User: What chemical problem does this site on heme oxygenase from Nitrobacter vulgaris pose for a minibinder?

Target: MHTFAELIARGRARGSRSQGLRVRLREATATAHQSLDARIAASNLTSLACYRHFLEATAAALIPLEAALEDSNVNAVVEDWQERARTQAIRSDLARIGGQVLPLPSVKRLSHAETLGVLYVLEGSRLGARYLLRTVSASSDPMVVNATAYLGHGSVSLWQTFLAVLNRKSRIADEAGAVAGSIMAFNLFGMAFARL

Starting binder: MSDEEREREELDAKVRRILSSADGSEDAQIRKMDRLIQVILEHKDSPDGRFLLEPLQLYAEVYAQYYLDEDGFEEFRKLFDKYRKELEEELR

A model of the two together, with the target as the first chain:
């Protein structure tokens, strides 16, 4: 019987080597990602108070980031942006649980490369949201289990279709700009969770 | 609260502890998945092993999607589907 490591290695052997921008983005943001994950993992998201704070912190960064994407013509990068935007979902969840929407300051207009970097972070967060949704859905608190529009948002394919876009852009992308956008996005989430 | 409910809650808590341990490196994440598979096999003679198949599928797909490109993930998924069927046959 194979180990999980062996199955991953076989998937890597099959994979394309044209994923340089994705790998660079992952490596450049690894520390910020780990730091944010550790902060969220320390919180008991099955409790209403902790879940409300999680959604409030998330919205504080998500809302200005999505506004900046829209101001920067994100539809030219991902044609299905309207299927990806989660601001309305998280506002709905916060309204349902009596949370406050206190966005961080607006983000400047993004270059095309910075837009890719911000999207990498936001679309990658869908993977973590699947974990968190399982945890939150097991809560005994009906207010928590009924406020999952953000965590449950979007089709399961959205990450993979975004990776296809990222792969096509990899040949001509300003990689430093994409890295800068991704680091800025993680920093906003870090600031938002530190406020709590 | 039945003894079965309590045992499942304890097992689920153990799984969350395995998955939330502090080392976030890629190798550590992969070892967490192998640890989860081992927990399932330790419970192969009870319904609790089968209970863990859903979280195993979820966590395996999330980790593989994060680390693999589209072709690699597609290959992983085919192999994992076969592996899960083999694992499921050992349960009960």
């Amino acid at each position: 019987m194979h180990t999980f490591a062996e199955l991953i290695a076989r998937g890597r052997a099959r994979g394309s080597r044209s994923q340089g921008l994705r790998v660079r983005l992952r490596e450049a943001t690894a520390t910020a990602h780990q730091s944010l994950d550790a902060r969220i993992a320390a919180s008991n998201l099955t409790s209403l108070a902790c879940y409300r704070h999680f959604l409030e912190a998330t919205a504080a960064a998500l809302i200005p980031l999505e506004a900046a994407l829209e101001d920067s013509n994100v539809n030219a990068v991902v044609e299905d942006w309207q299927e990806r935007a989660r601001t309305q979902a998280i506002r709905s969840d916060l309204a349902r649980i009596g949370g406050q929407v206190l966005p961080l300051p607006s983000v400047k207009r993004l270059s095309h490369a910075e837009t890719l970097g911000v999207l990498y972070v936001l679309e990658g967060s869908r993977l973590g949201a699947r974990y968190l949704l399982r945890t939150v859905s097991a809560s005994s608190d009906p207010m928590v289990v009924n406020a999952t529009a953000y965590l449950g948002h979007g089709s399961v394919s959205l990450w993979q279709t975004f990776l296809a876009v990222l792969n096509r852009k990899s040949r001509i992308a300003d990689e430093a700009g994409a890295v800068a956008g991704s680091i800025m996005a993680f920093n906003l989430f870090g600031m938002a969770f530190a406020r709590l | 609260m039945s003894d079965e409910e309590r045992e499942r809650e304890e097992l689920d808590a153990k799984v969350r502890r395995i998955l939330s341990s502090a080392d976030g490196s890629e190798d550590a994440q992969i070892r967490k998945m192998d640890r989860l598979i081992q927990v399932i096999l330790e419970h192969k003679d009870s319904p609790d092993g089968r209970f863990l198949l859903e979280p195993l599928q979820l966590y395996a797909e999330v980790y593989a999607q994060y680390y693999l490109d589209e072709d690699g993930f597609e290959e992983f998924r085919k192999l994992f589907d076969k592996y899960r069927k083999e694992l499921e046959e050992e349960l009960r």

Reply: The site mixes hydrophobic side chains with many arginines, so a binder has to cover greasy surface while accommodating positive charge. All structures and outcomes here are computed, not measured.

User: Suppose the binder gets Tyr67Leu. Is that an upgrade for binding?

Reply: Yes, a predicted upgrade. Tyr67, ending binder helix 3, only grazes target Arg12, Arg22 and Arg26, whereas leucine packs against target Ile8. That hydrophobic match probably explains the gain. This mutant becomes the incumbent, the design that replacements are made on and compared with.

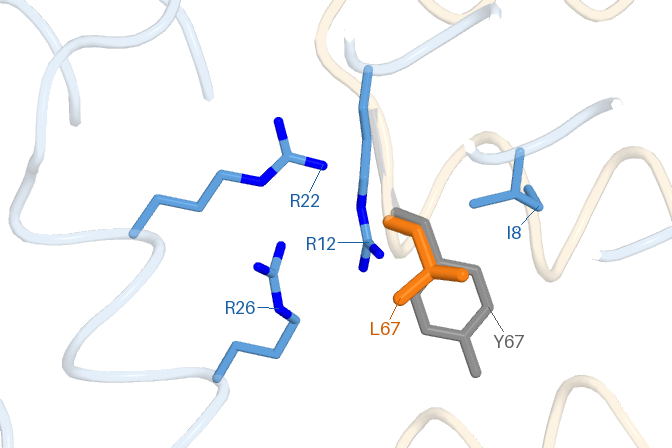
Tyr67Leu, old side chain gray and new orange, with target Ile8, Arg12, Arg22 and Arg26 in blue. The close-ups each come from a single predicted structure, whose polar contacts are dashed; the text goes by what most predictions agree on, which may be fewer bonds.

User: Does Lys32Tyr/Gly72Asn strengthen, weaken or preserve binding?

Reply: It weakens it greatly, by this estimate, leaving no reliable pose. Binder Lys32 has no steady target contact, while Gly72 in helix 4 skims target Gly11, Arg14 and Gly15. Asparagine may not fit there, but neither replacement is tested alone.

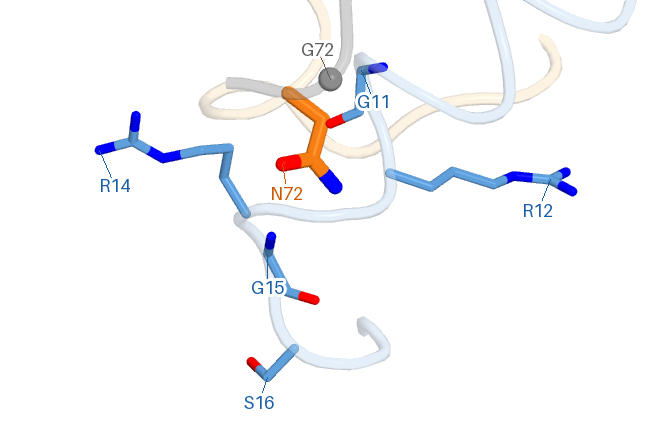
Gly72Asn beside target Gly11, Arg14 and Gly15.

User: With Asp69Gln, is binding tightened or loosened?

Reply: Much loosened, in the prediction. Asp69, in a binder loop, rests on target Gly15 and hydrogen-bonds to the Ser16 backbone. The mutant cannot be placed with confidence, which suggests that longer, neutral glutamine is a poor substitute for that short carboxylate.

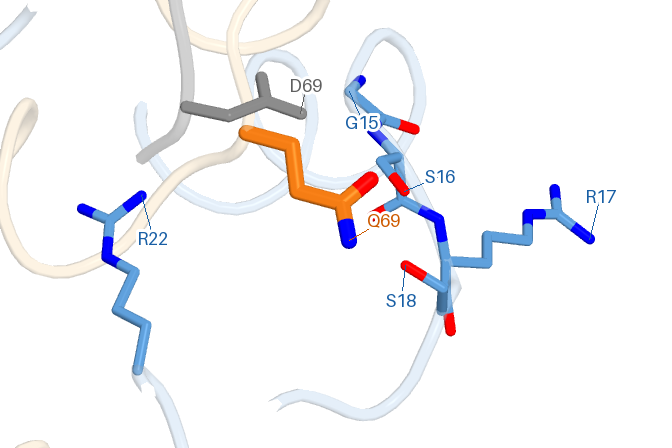
Asp69Gln laid onto the earlier pose, near target Gly15, Ser16 and Arg22.

User: Would Glu9Ser be an upgrade?

Reply: No, more of a predicted wash, so the incumbent stays. Glu9 in binder helix 1 hardly reaches target Thr46, and serine has no steady partner, so there seems little to lose.

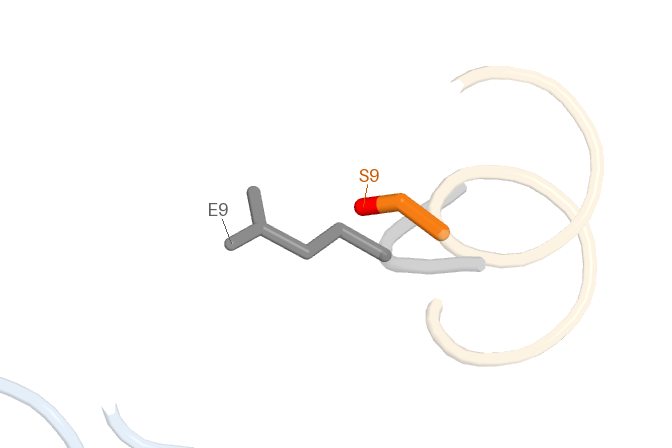
Glu9Ser, with the old binder laid onto the new pose and no target residue close enough to draw.

User: What is your best estimate for Leu58Ile?

Reply: Binding is preserved, by this estimate, and leucine stays. From binder helix 3, Leu58 lies against target Arg130, Tyr131 and Arg134. Isoleucine keeps the latter two, which apparently suffices.

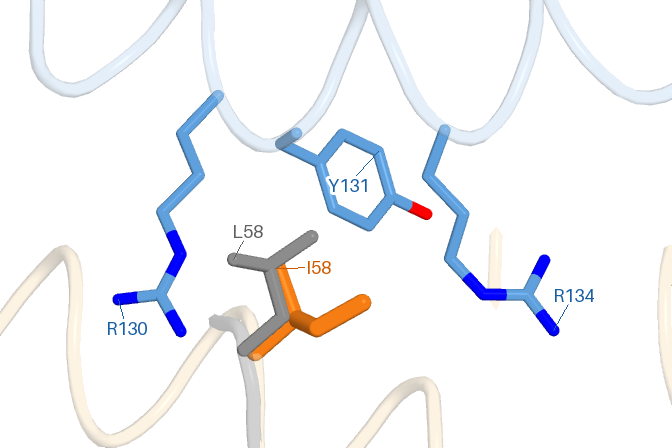
Leu58Ile with target Arg130, Tyr131 and Arg134.

User: Does Asp34Asn tighten or loosen binding?

Reply: Seemingly neither, as modelled, and it is not kept. Asp34 in binder helix 2 touches target Phe4 and hydrogen-bonds to its backbone. Asparagine holds neither contact steadily, so they may contribute little in this design.

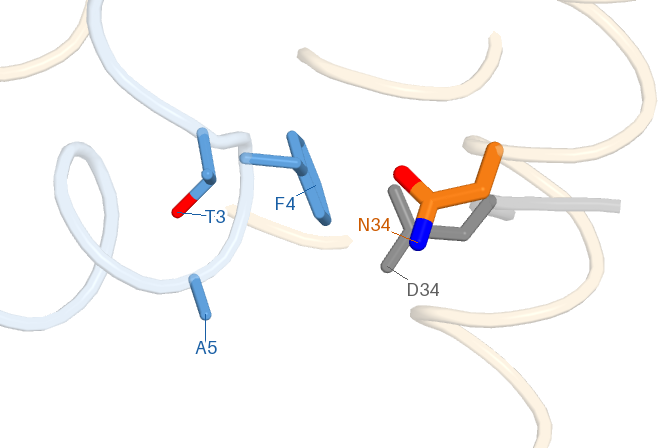
Asp34Asn with target Thr3, Phe4 and Ala5.

User: Suppose someone swaps in Pro55Phe. An upgrade?

Reply: No, a predicted downgrade. Pro55 in binder helix 3 sits against target Arg134, while phenylalanine meets target Leu127 and Tyr131. The pose shifts, binder Glu54 loses its salt bridge to target Arg134, and binder Arg8 nears that same positive charge. These costs probably outweigh the new packing.

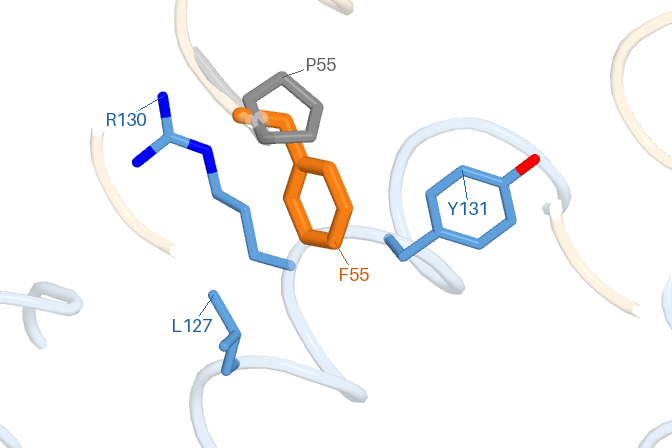
Pro55Phe, with the old binder laid onto the new pose, near target Leu127, Arg130 and Tyr131.

User: Does Val15Ile/Phe51Leu strengthen, weaken or preserve binding?

Reply: It strengthens predicted binding and becomes the incumbent. Val15 in binder helix 1 only brushes target Tyr131, Phe51 in helix 3 has no steady target contact, and neither new side chain has one. Elsewhere, binder Ser20 gains contact with target Ala42, binder Ile30 with target Ile8, and binder Asp34 with the target Ala5 backbone. The helices may settle differently, but neither replacement can be credited alone.

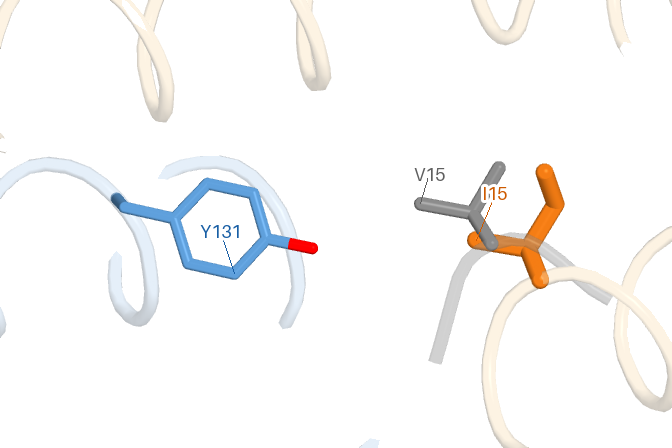
Val15Ile near target Tyr131.

User: With Met33Glu, is binding tighter or looser?

Reply: Looser, by the look of the prediction. Both side chains reach from binder helix 2 to target Phe4, but binder Ile30 loses target Ile8. Holding a carboxylate against a hydrophobic ring probably costs it favorable contact with water.

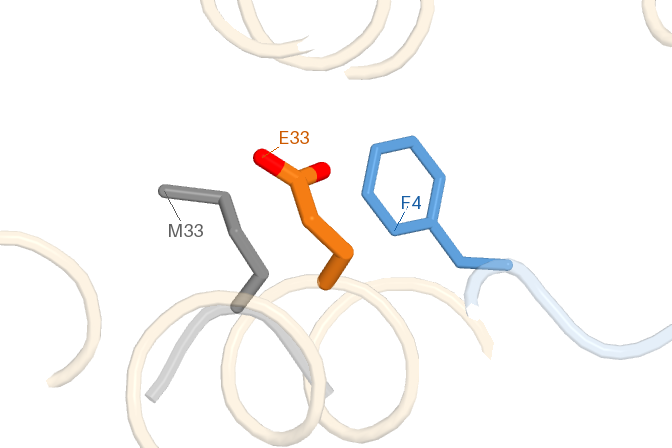
Met33Glu beside target Phe4.

User: Would Asp34Phe/Glu86Pro be an upgrade?

Reply: No, a large predicted downgrade, without a dependable pose. Phenylalanine cannot reproduce binder Asp34's hydrogen bonds to the backbone of target Phe4 and Ala5. Binder Glu86 scarcely meets target Met1 and His2, but proline could disrupt helix 4. Either or both may be responsible.

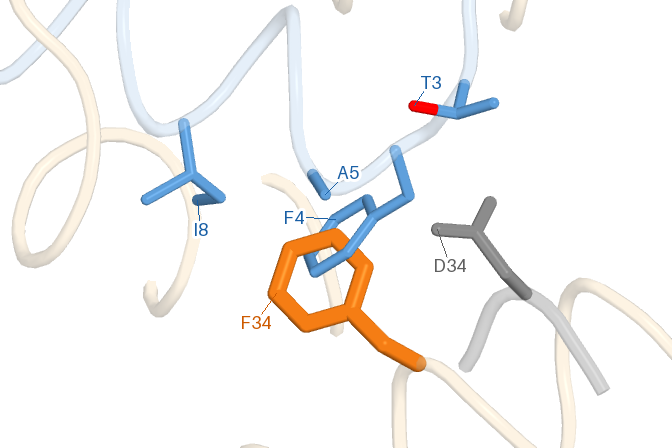
Asp34Phe laid onto the earlier pose, near target Thr3, Phe4, Ala5 and Ile8.

User: What is your estimate for Leu68Tyr?

Reply: It sharply weakens computed binding. Leu68, in the binder loop, lies on target Gly11 and Arg12, and its backbone hydrogen-bonds to target Arg22. Tyrosine keeps these, adding target Arg17 and a hydrogen bond to the Ile8 backbone. However, binder Ser20, Glu26 and Gln29 lose target Ala42, Arg26 and Gln34, respectively. The larger ring seems to fit at the expense of contacts elsewhere.

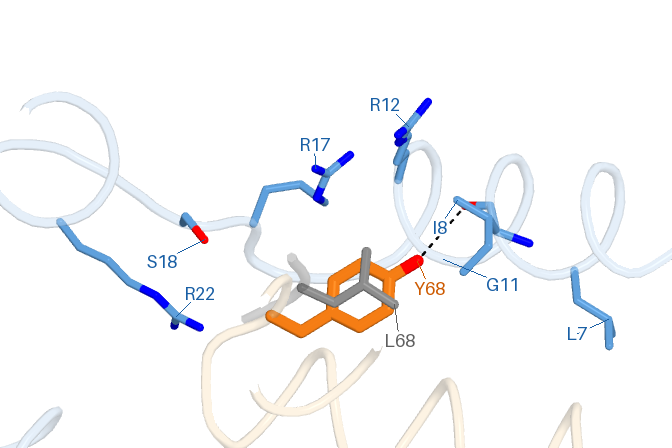
Leu68Tyr among target Ile8, Gly11, Arg12, Arg17 and Arg22.

User: Is binding tightened or loosened by Leu79Asn?

Reply: Seemingly neither, in the prediction, so leucine remains. Leu79 in binder helix 4 packs against target Leu7 and Arg10. Asparagine hydrogen-bonds to that arginine instead, perhaps offsetting the lost packing.

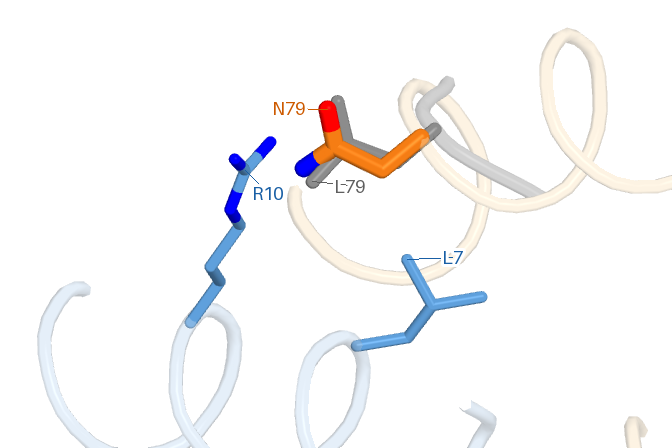
Leu79Asn with target Leu7 and Arg10.

User: Suppose the mutant is Leu68Tyr/Leu79Trp. Is that an upgrade?

Reply: No, a steep predicted downgrade. Tyrosine trades target Gly11 and Arg12 for Arg17, while tryptophan keeps target Leu7 and trades Arg10 for Gly11. Binder Ser20, Glu26 and Gln29 lose the same contacts as before. Leu68Tyr alone is already very costly, so tryptophan's effect is unclear.

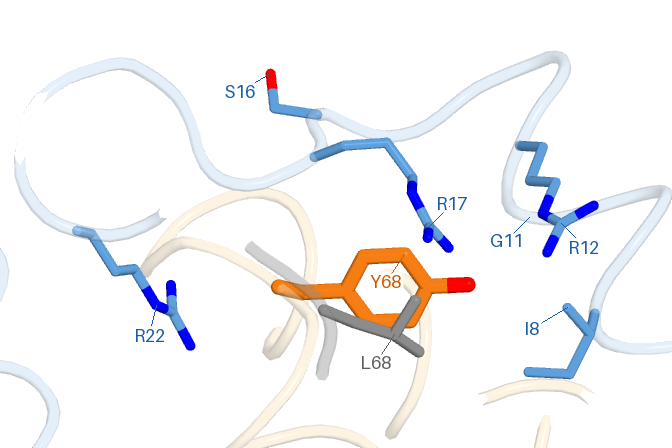
Leu68Tyr near target Gly11, Arg12, Arg17 and Arg22.

User: Does Met33Ile strengthen, weaken or preserve binding?

Reply: It strengthens it, by this estimate, and becomes the incumbent. Isoleucine meets target Phe4 just as methionine does, so the contacts do not explain the gain. A less flexible hydrophobic side chain may suit this spot, which also fits glutamate's poor showing.

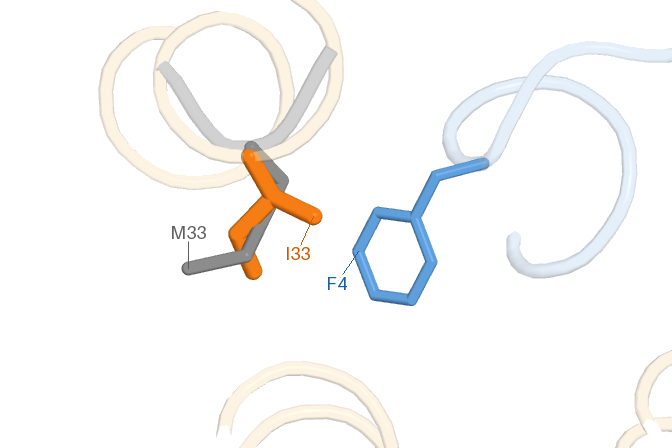
Met33Ile beside target Phe4.

User: With Leu79Phe/Phe80Met, is binding tightened or loosened?

Reply: Loosened, as modelled. Both helix 4 positions still touch target Leu7, and binder position 79 keeps target Arg10. Binder Leu87 loses target Met1, although binder Gln65 and Tyr66 gain contacts. These changes give no clear cause, and the two replacements cannot be separated.

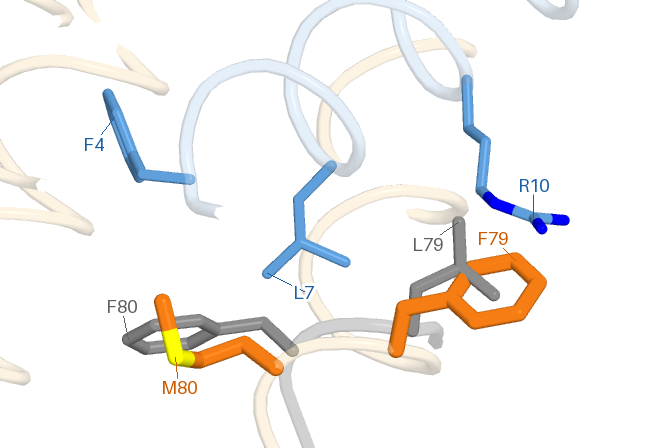
Leu79Phe/Phe80Met with target Phe4, Leu7 and Arg10.

User: Would swapping in Pro55Leu be an upgrade?

Reply: No, a predicted downgrade. In this incumbent, Pro55 only grazes target Tyr131, whereas leucine presses against it and Arg130. The pose shifts, binder Glu26 loses its salt bridge to target Arg26, and binder Arg8 again approaches target Arg134. As with phenylalanine, extra bulk appears to displace the binder.

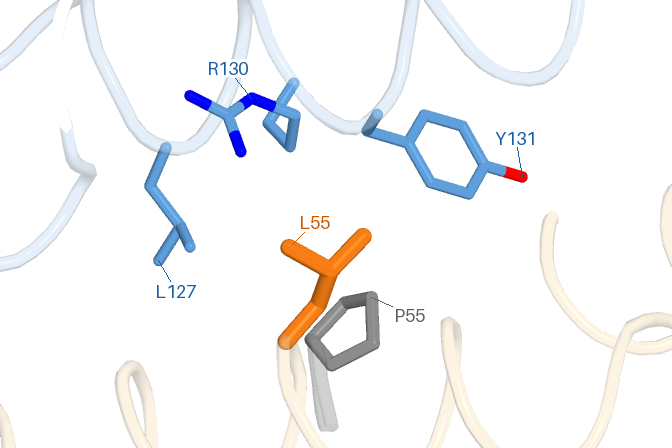
Pro55Leu, with the old binder laid onto the new pose, near target Leu127, Arg130 and Tyr131.

User: What is your best estimate for Pro55Leu/Tyr59Phe?

Reply: It greatly weakens predicted binding, and no trustworthy pose emerges. Tyr59 in binder helix 3 rests against target Tyr131, which binder Pro55 brushes. The pair fares worse than Pro55Leu alone, suggesting that the tyrosine hydroxyl matters, at least alongside that leucine.

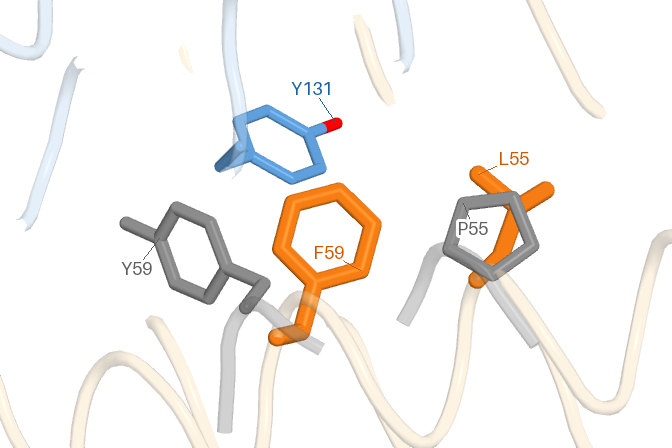
Pro55Leu/Tyr59Phe laid onto the earlier pose, near target Tyr131.

User: Which design comes out best, and what does this target want?

Reply: The best carries Val15Ile/Met33Ile/Phe51Leu/Tyr67Leu. It is predicted to bind far better than the start, with a confidently modelled interface.

Final binder: MSDEEREREELDAKIRRILSSADGSEDAQIRKIDRLIQVILEHKDSPDGRLLLEPLQLYAEVYAQYLLDEDGFEEFRKLFDKYRKELEEELR

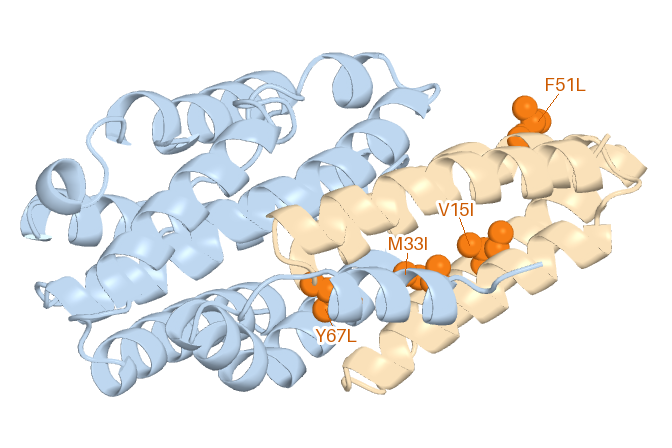
The final complex, target pale blue and binder pale orange, with side chains that differ from the start as orange spheres.

The predictions favor hydrophobic cover for target Phe4, Leu7 and Ile8, supplied by binder Ile30, Ile33, Tyr63, Leu67, Phe76 and Phe80. In the binder loop, they favor leucine at 68 against target Gly11 and Arg12, and aspartate at 69 for target Ser16. Binder Glu26 and Glu54 offer carboxylates to target arginines, while binder Leu58 and Tyr59 cover target Tyr131. Binder Ile15 and Leu51 are favored as a pair, without steady target contact.

Binder position 58 tolerates isoleucine, and 34 and 79 each tolerate asparagine in the designs tried. The predictions disfavor glutamate at binder position 33, bulky replacements for Pro55, tyrosine at 68 and glutamine at 69. They favor side chains that fit the existing pose over larger ones that add local contacts while costing others across the interface.